Engineer: The target is a Tir chaperone family protein, CesT, from Pseudomonas: MMDSQAVDTQAFLDAFMTLMQECAMPLFEEARTYAQGAGLEVRLELHGAEKASPGLCLLVNYPDGQLEHGFNSCCITAEPSLQKVLHEDFYSDSNQRRVQRGKLASINQMVLHTRLATFFQTAFGLQPDYIAKQHPTGFW

The starting minibinder is: NIPGAYVLANIAYRLDFLEDYMAEELPGVLSAGDAREIRRRYKDFLVKKYKSHFDIPDSVDFSVND

Structure prediction before any mutation:
Amino acid sequence: MMDSQAVDTQAFLDAFMTLMQECAMPLFEEARTYAQGAGLEVRLELHGAEKASPGLCLLVNYPDGQLEHGFNSCCITAEPSLQKVLHEDFYSDSNQRRVQRGKLASINQMVLHTRLATFFQTAFGLQPDYIAKQHPTGFW
Amino acid sequence: NIPGAYVLANIAYRLDFLEDYMAEELPGVLSAGDAREIRRRYKDFLVKKYKSHFDIPDSVDFSVND
Repeated sequence: MMDSQAVDTQAFLDAFMTLMQECAMPLFEEARTYAQGAGLEVRLELHGAEKASPGLCLLVNYPDGQLEHGFNSCCITAEPSLQKVLHEDFYSDSNQRRVQRGKLASINQMVLHTRLATFFQTAFGLQPDYIAKQHPTGFW
Repeated sequence: NIPGAYVLANIAYRLDFLEDYMAEELPGVLSAGDAREIRRRYKDFLVKKYKSHFDIPDSVDFSVND
């Protein structure tokens, strides 16, 4: 028998996973294709609601043989007990981590495309044209 | 770790992109005054959207995006 907080937590997780599948995943798949076309090694990991940190991570690195560089990551994870979303970017070369907590509403195309464009620029000095041409003004 | 740095950087990216878009795709279409007003309104829109989506401390100074 679930109490009111346990029901609210499960409802949050269900909504979060729907947003991962329907909003974030298509955008992160575009980003994976872009990164592969730029010659980068990329992994896209979806962690289910049963995991300690449910969510979606894009991990990007220079190709094999460039051992001086570590992985860079762009992640969206759930904090179900707080009903919050954690937006995290990690940049290996600078050992810099950027973190921002938000609501479920922070998972939207404008926010995620901006995050991905900023991520590729910061980590690799790249300018993803597909983001620029698709959303020239950022009005959605 | 600077509060709001994430949000301020995302807004700056969008404003820089808007400026580039207006300069590259709308040359001769907009006066300088019109371009400044569009940017100002877009910045106000972005600030409002990010405040509605994220847990942003009151101490964050959005005037840095002007």

Analyst: All structures and outcomes here are computed, and none is confirmed by experiment.

Engineer: Binder Y42, in helix 2, rests on target G138 and F139. Does Y42L leave binding better or worse?

Analyst: Far worse, by prediction, with no reliable pose. Leucine may be unable to replace the ring's broad surface against that loop.

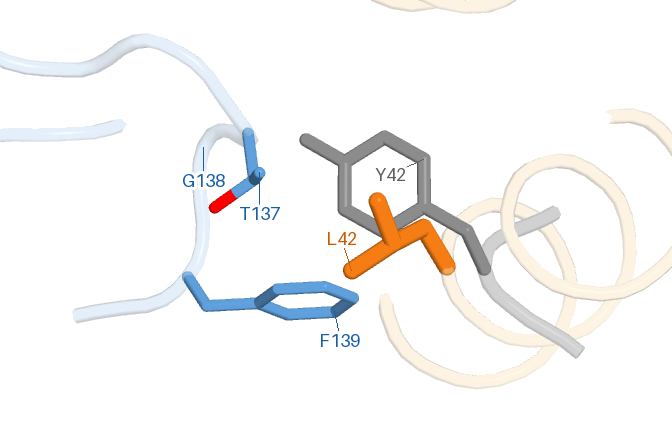
Y42L overlaid on the earlier pose near target G138 and F139, with the old side chain gray, the new orange and target residues blue. These views use one predicted model apiece and draw its polar contacts as dashes; the text follows the consensus of the predictions, so the two can differ.

Engineer: In the binder's loop, F54 contacts target H87, Q100, S106 and V111, while I56 grazes Q100. Is binding impaired by F54H/I56Q?

Analyst: Yes, severely in the model, which finds no convincing pose. Both swaps add polarity, and either could be responsible.

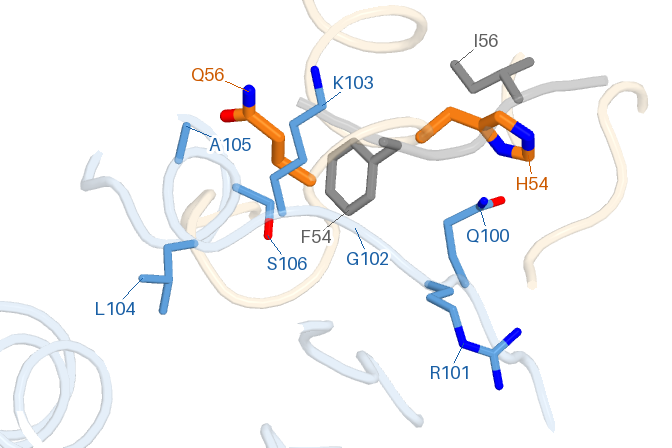
F54H/I56Q overlaid on the earlier pose near target Q100 and S106.

Engineer: Binder Y13, in helix 1, lies against target A117. Is Y13W harmful or helpful?

Analyst: Helpful, the prediction says, so this becomes the template. Tryptophan keeps the A117 contact and hydrogen-bonds to target Q121. Its larger ring, carrying an NH donor, probably suits this partly polar helix face.

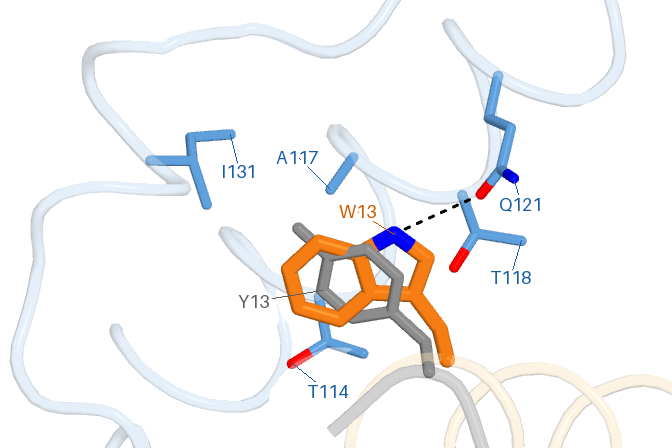
Y13W near target A117 and Q121.

Engineer: Binder V7 sits against target Q100, and S52 brushes target K103. How does V7L/S52N compare with the template?

Analyst: Predicted binding is much worse, and the pose is uncertain. Both side chains grow, so crowding is possible, but neither can be singled out.

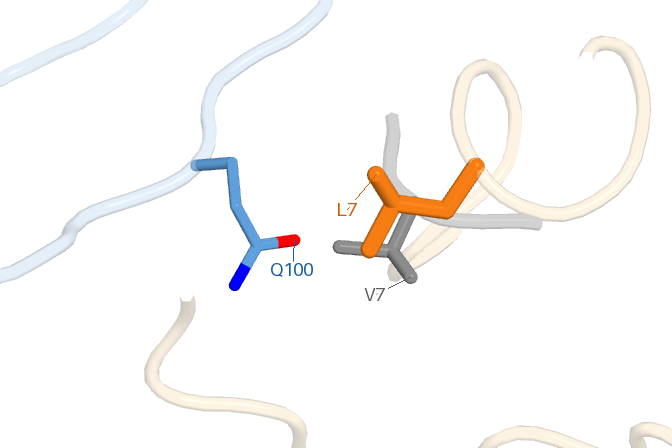
V7L beside target Q100.

Engineer: Binder H53, ending helix 2, pairs backbones with target K103, touches A105 and S106, and hydrogen-bonds to N108. Does H53L impair binding?

Analyst: Not at all; it's greatly enhanced in the model, giving a new template. Leucine keeps the backbone pairing and packing, though the N108 bond goes, as does one between binder N10 and target T118. Nonpolar packing seems more valuable here than histidine's hydrogen bond.

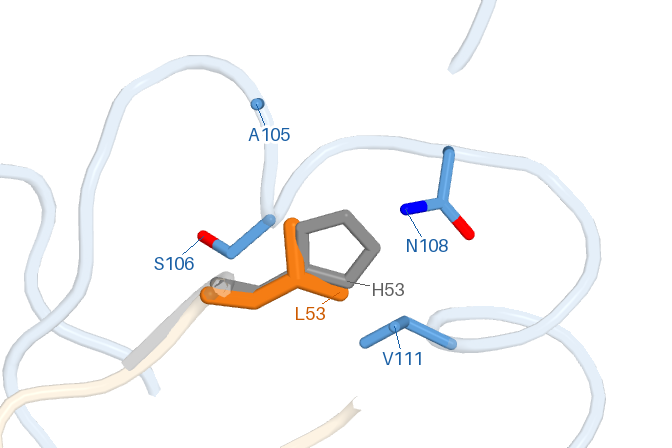
H53L near target A105, S106 and N108.

Engineer: Binder N10 meets target T114 and R115, hydrogen-bonding to the R115 backbone. Does N10Y hurt or help?

Analyst: It's predicted to hurt badly. Tyrosine touches the same residues, but the bond disappears and the binder sits differently, perhaps because the ring is too bulky.

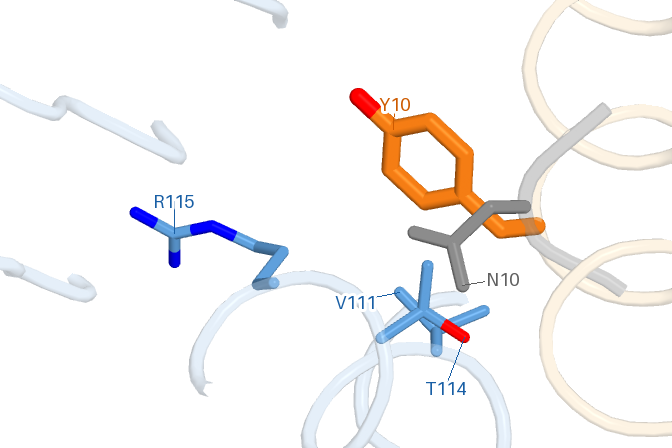
N10Y near target T114 and R115, with the old binder laid onto the new pose.

Engineer: Binder F17 lies on target A132 and P136, and L53 on A105 and S106. Is F17W/L53K better or worse?

Analyst: Far worse, as modelled, with no trustworthy pose. Extra bulk at 17 or charge at 53 could explain it.

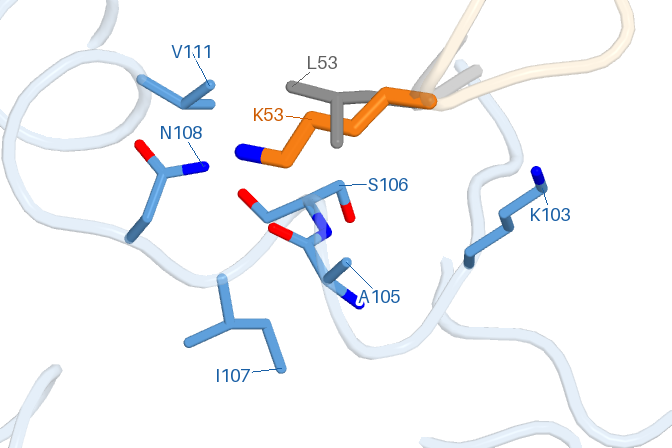
L53K overlaid on the earlier pose near target A105 and S106.

Engineer: Is binding impaired by F17Y alone, at that same A132 and P136 patch on the target?

Analyst: No, predicted binding is preserved, and the template stays. The ring keeps its packing, and the hydroxyl bonds to the backbone of target A132 and Q134. Those bonds may only repay the cost of shedding water.

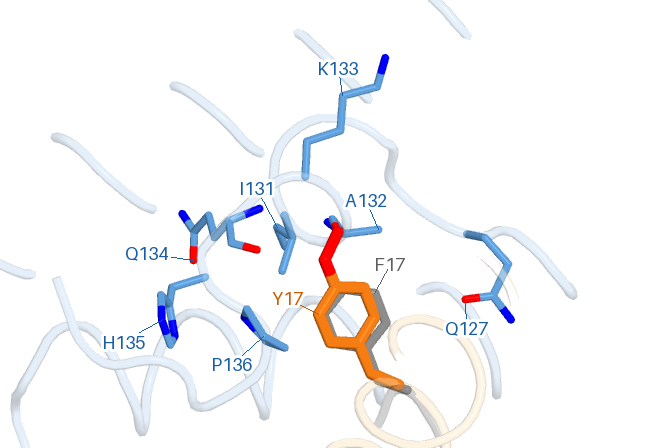
F17Y near target A132, Q134 and P136.

Engineer: Binder G4, just before helix 1, skims target Q100. Is G4L harmful or helpful?

Analyst: Very harmful, apparently: the model cannot place the binder confidently. The position may need glycine's small size or backbone flexibility.

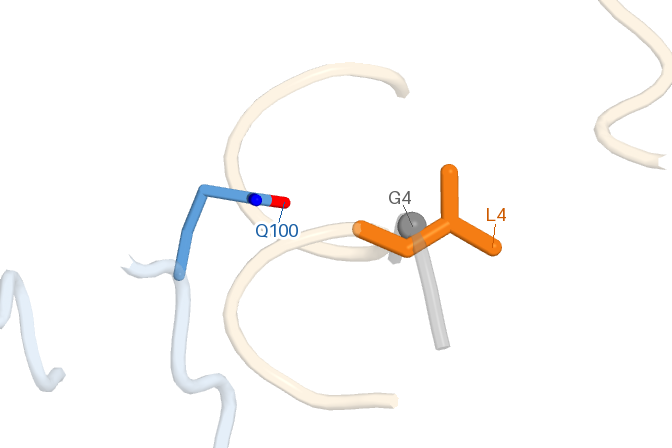
G4L overlaid on the earlier pose beside target Q100.

Engineer: F17L/F54K changes the rings on target A132 and P136 and on target H87, Q100, S106 and V111. Better or worse?

Analyst: Much worse in the prediction, without a dependable pose. Burying lysine at 54 could be costly, though the smaller residue at 17 may contribute.

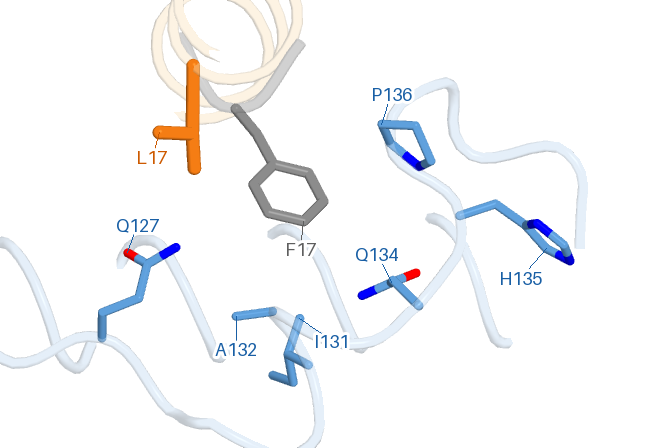
F17L overlaid on the earlier pose near target A132 and P136.

Engineer: Back at the glycine beside target Q100, does G4F impair binding?

Analyst: Yes, the modelled loss is large. The ring hardly reaches Q100. Some contacts form elsewhere, but binder N1 loses its hydrogen bond to target V99, and binder D55 loses its K84 packing and Q100 bond. Bulk here seems to disturb the binder's grip on the target's strands.

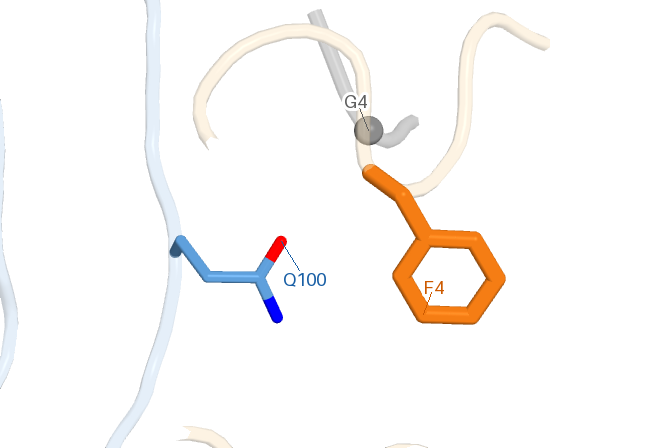
G4F beside target Q100.

Engineer: Binder I56 has only glancing contact with target Q100. Does I56N hurt or help?

Analyst: It hurts greatly in the model, leaving the pose unresolved. So little contact doesn't explain that; isoleucine may support the binder's own loop. I56Q could likewise account for the earlier F54H/I56Q result.

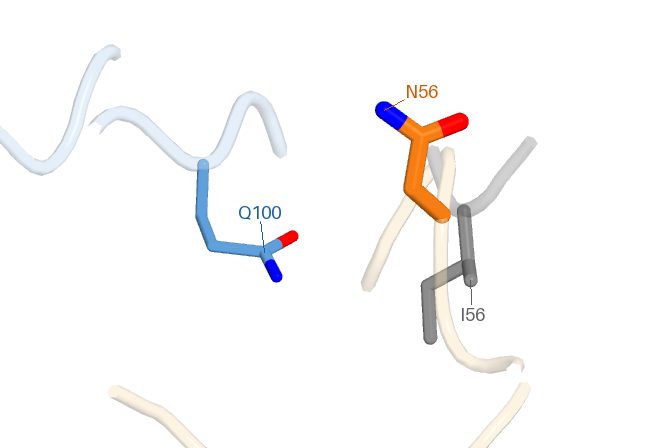
I56N beside target Q100.

Engineer: Binder Y6 hydrogen-bonds to target H87 and touches Q100 and R115, while F17 covers target A132 and P136. Where does Y6M/F17R leave binding?

Analyst: Better, by prediction, and both swaps enter the template. Methionine gives up the hydrogen bond but extends its packing to target E88, D89 and R98. Arginine keeps A132 and bonds to target Q127, while binder L18 picks up P136 and binder N10 regains its T118 bond. Flexible chains may fit these surfaces better, but the credit can't be divided.

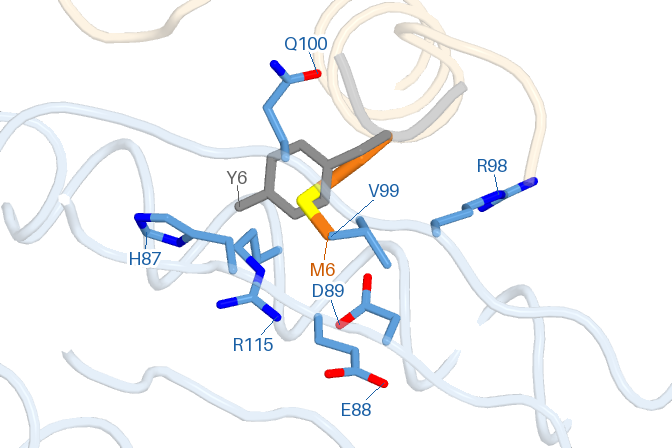
Y6M near target H87, E88, D89 and R98.

Engineer: Binder L53 pairs with target K103 and contacts A105 and S106. Is binding impaired by L53Y?

Analyst: No, it's expected to hold about level, so leucine stays. Tyrosine also reaches target N108 and V111, but binder L46 and K49 leave target W140. The gains and losses may cancel.

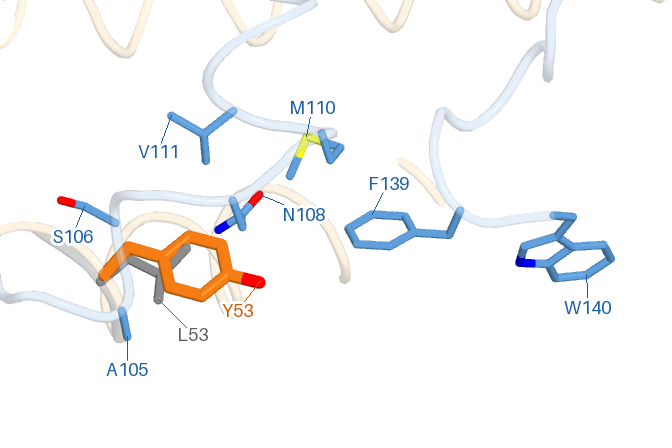
L53Y near target A105, S106, N108 and V111.

Engineer: Is F54D harmful or helpful, where the ring meets target H87, Q100, S106 and V111?

Analyst: Strongly harmful, the model suggests, with no credible pose. Aspartate probably puts a charge where nonpolar surface is needed.

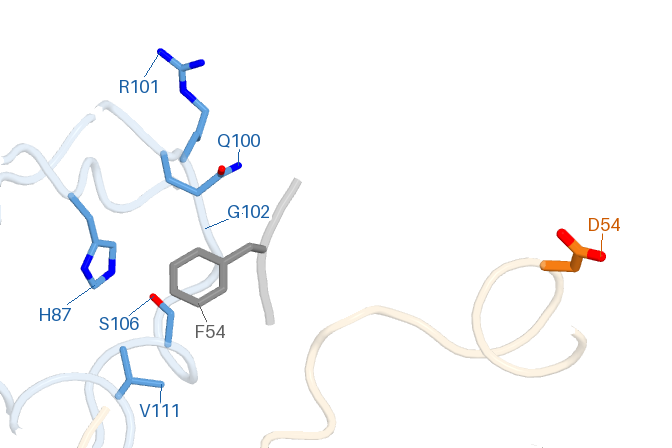
F54D overlaid on the earlier pose near target H87, Q100, S106 and V111.

Engineer: Binder Y42 now touches target T137 and bonds to the P136 backbone, and F45 rests on target W140. Is Y42F/F45L better or worse?

Analyst: Neither; predicted binding looks about equal, and the template stands. F42 contacts target P136, T137 and W140, and L45 keeps W140. Together with Y42L, this suggests the ring matters more than the hydroxyl.

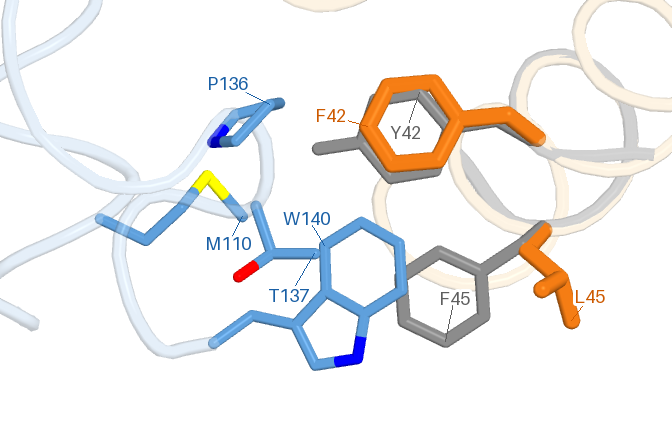
Y42F/F45L near target P136, T137 and W140.

Engineer: Does F54L impair binding at the target's H87, Q100, S106 and V111 site?

Analyst: No, it's preserved in the model, although leucine retains only Q100. Given the histidine, lysine and aspartate designs, being nonpolar seems more important than being aromatic. The template keeps phenylalanine.

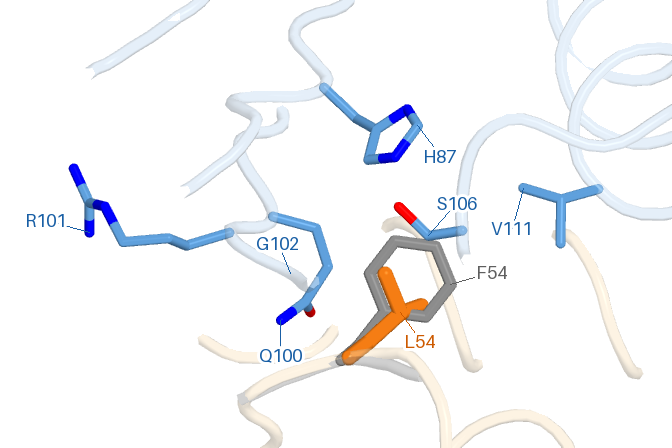
F54L near target H87, Q100, S106 and V111.

Engineer: Which design is best overall?

Analyst: The one carrying Y6M/Y13W/F17R/H53L, with a confident interface and far better predicted binding than the start: NIPGAMVLANIAWRLDRLEDYMAEELPGVLSAGDAREIRRRYKDFLVKKYKSLFDIPDSVDFSVND

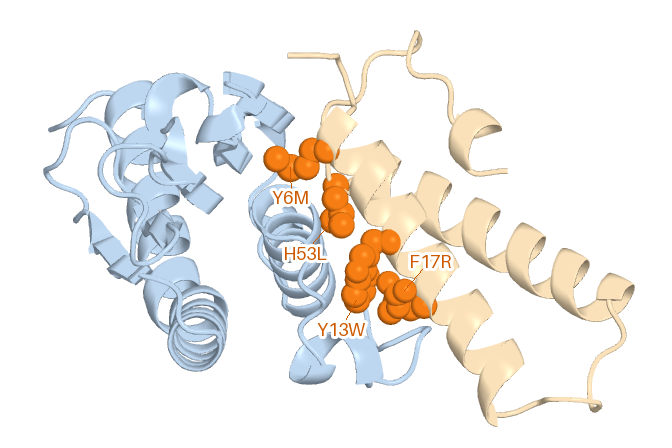
The final complex, with the target pale blue, the binder pale orange and the changed side chains as orange spheres.

Engineer: What does this target want from a binder?

Analyst: The predictions favor leucine or tyrosine at binder 53, against target A105 and S106, and a hydrophobic residue at 54. These sit within a stretch whose backbone bonds to target R101 and K103, with binder D55 forming a salt bridge to target K84.

Along helix 1, they favor tryptophan at 13 for target A117 and Q121, a small polar residue at 10, and methionine at 6 paired with arginine at 17. In helix 2, they favor an aromatic ring at 42 against the target loop around P136.

They weigh against bulk at binder 4 and 10, charge at 54, polar replacements for I56, and the V7L/S52N and F17W/L53K pairs. Even residues that scarcely touch the target can matter, and extra hydrogen bonds don't always improve predicted binding.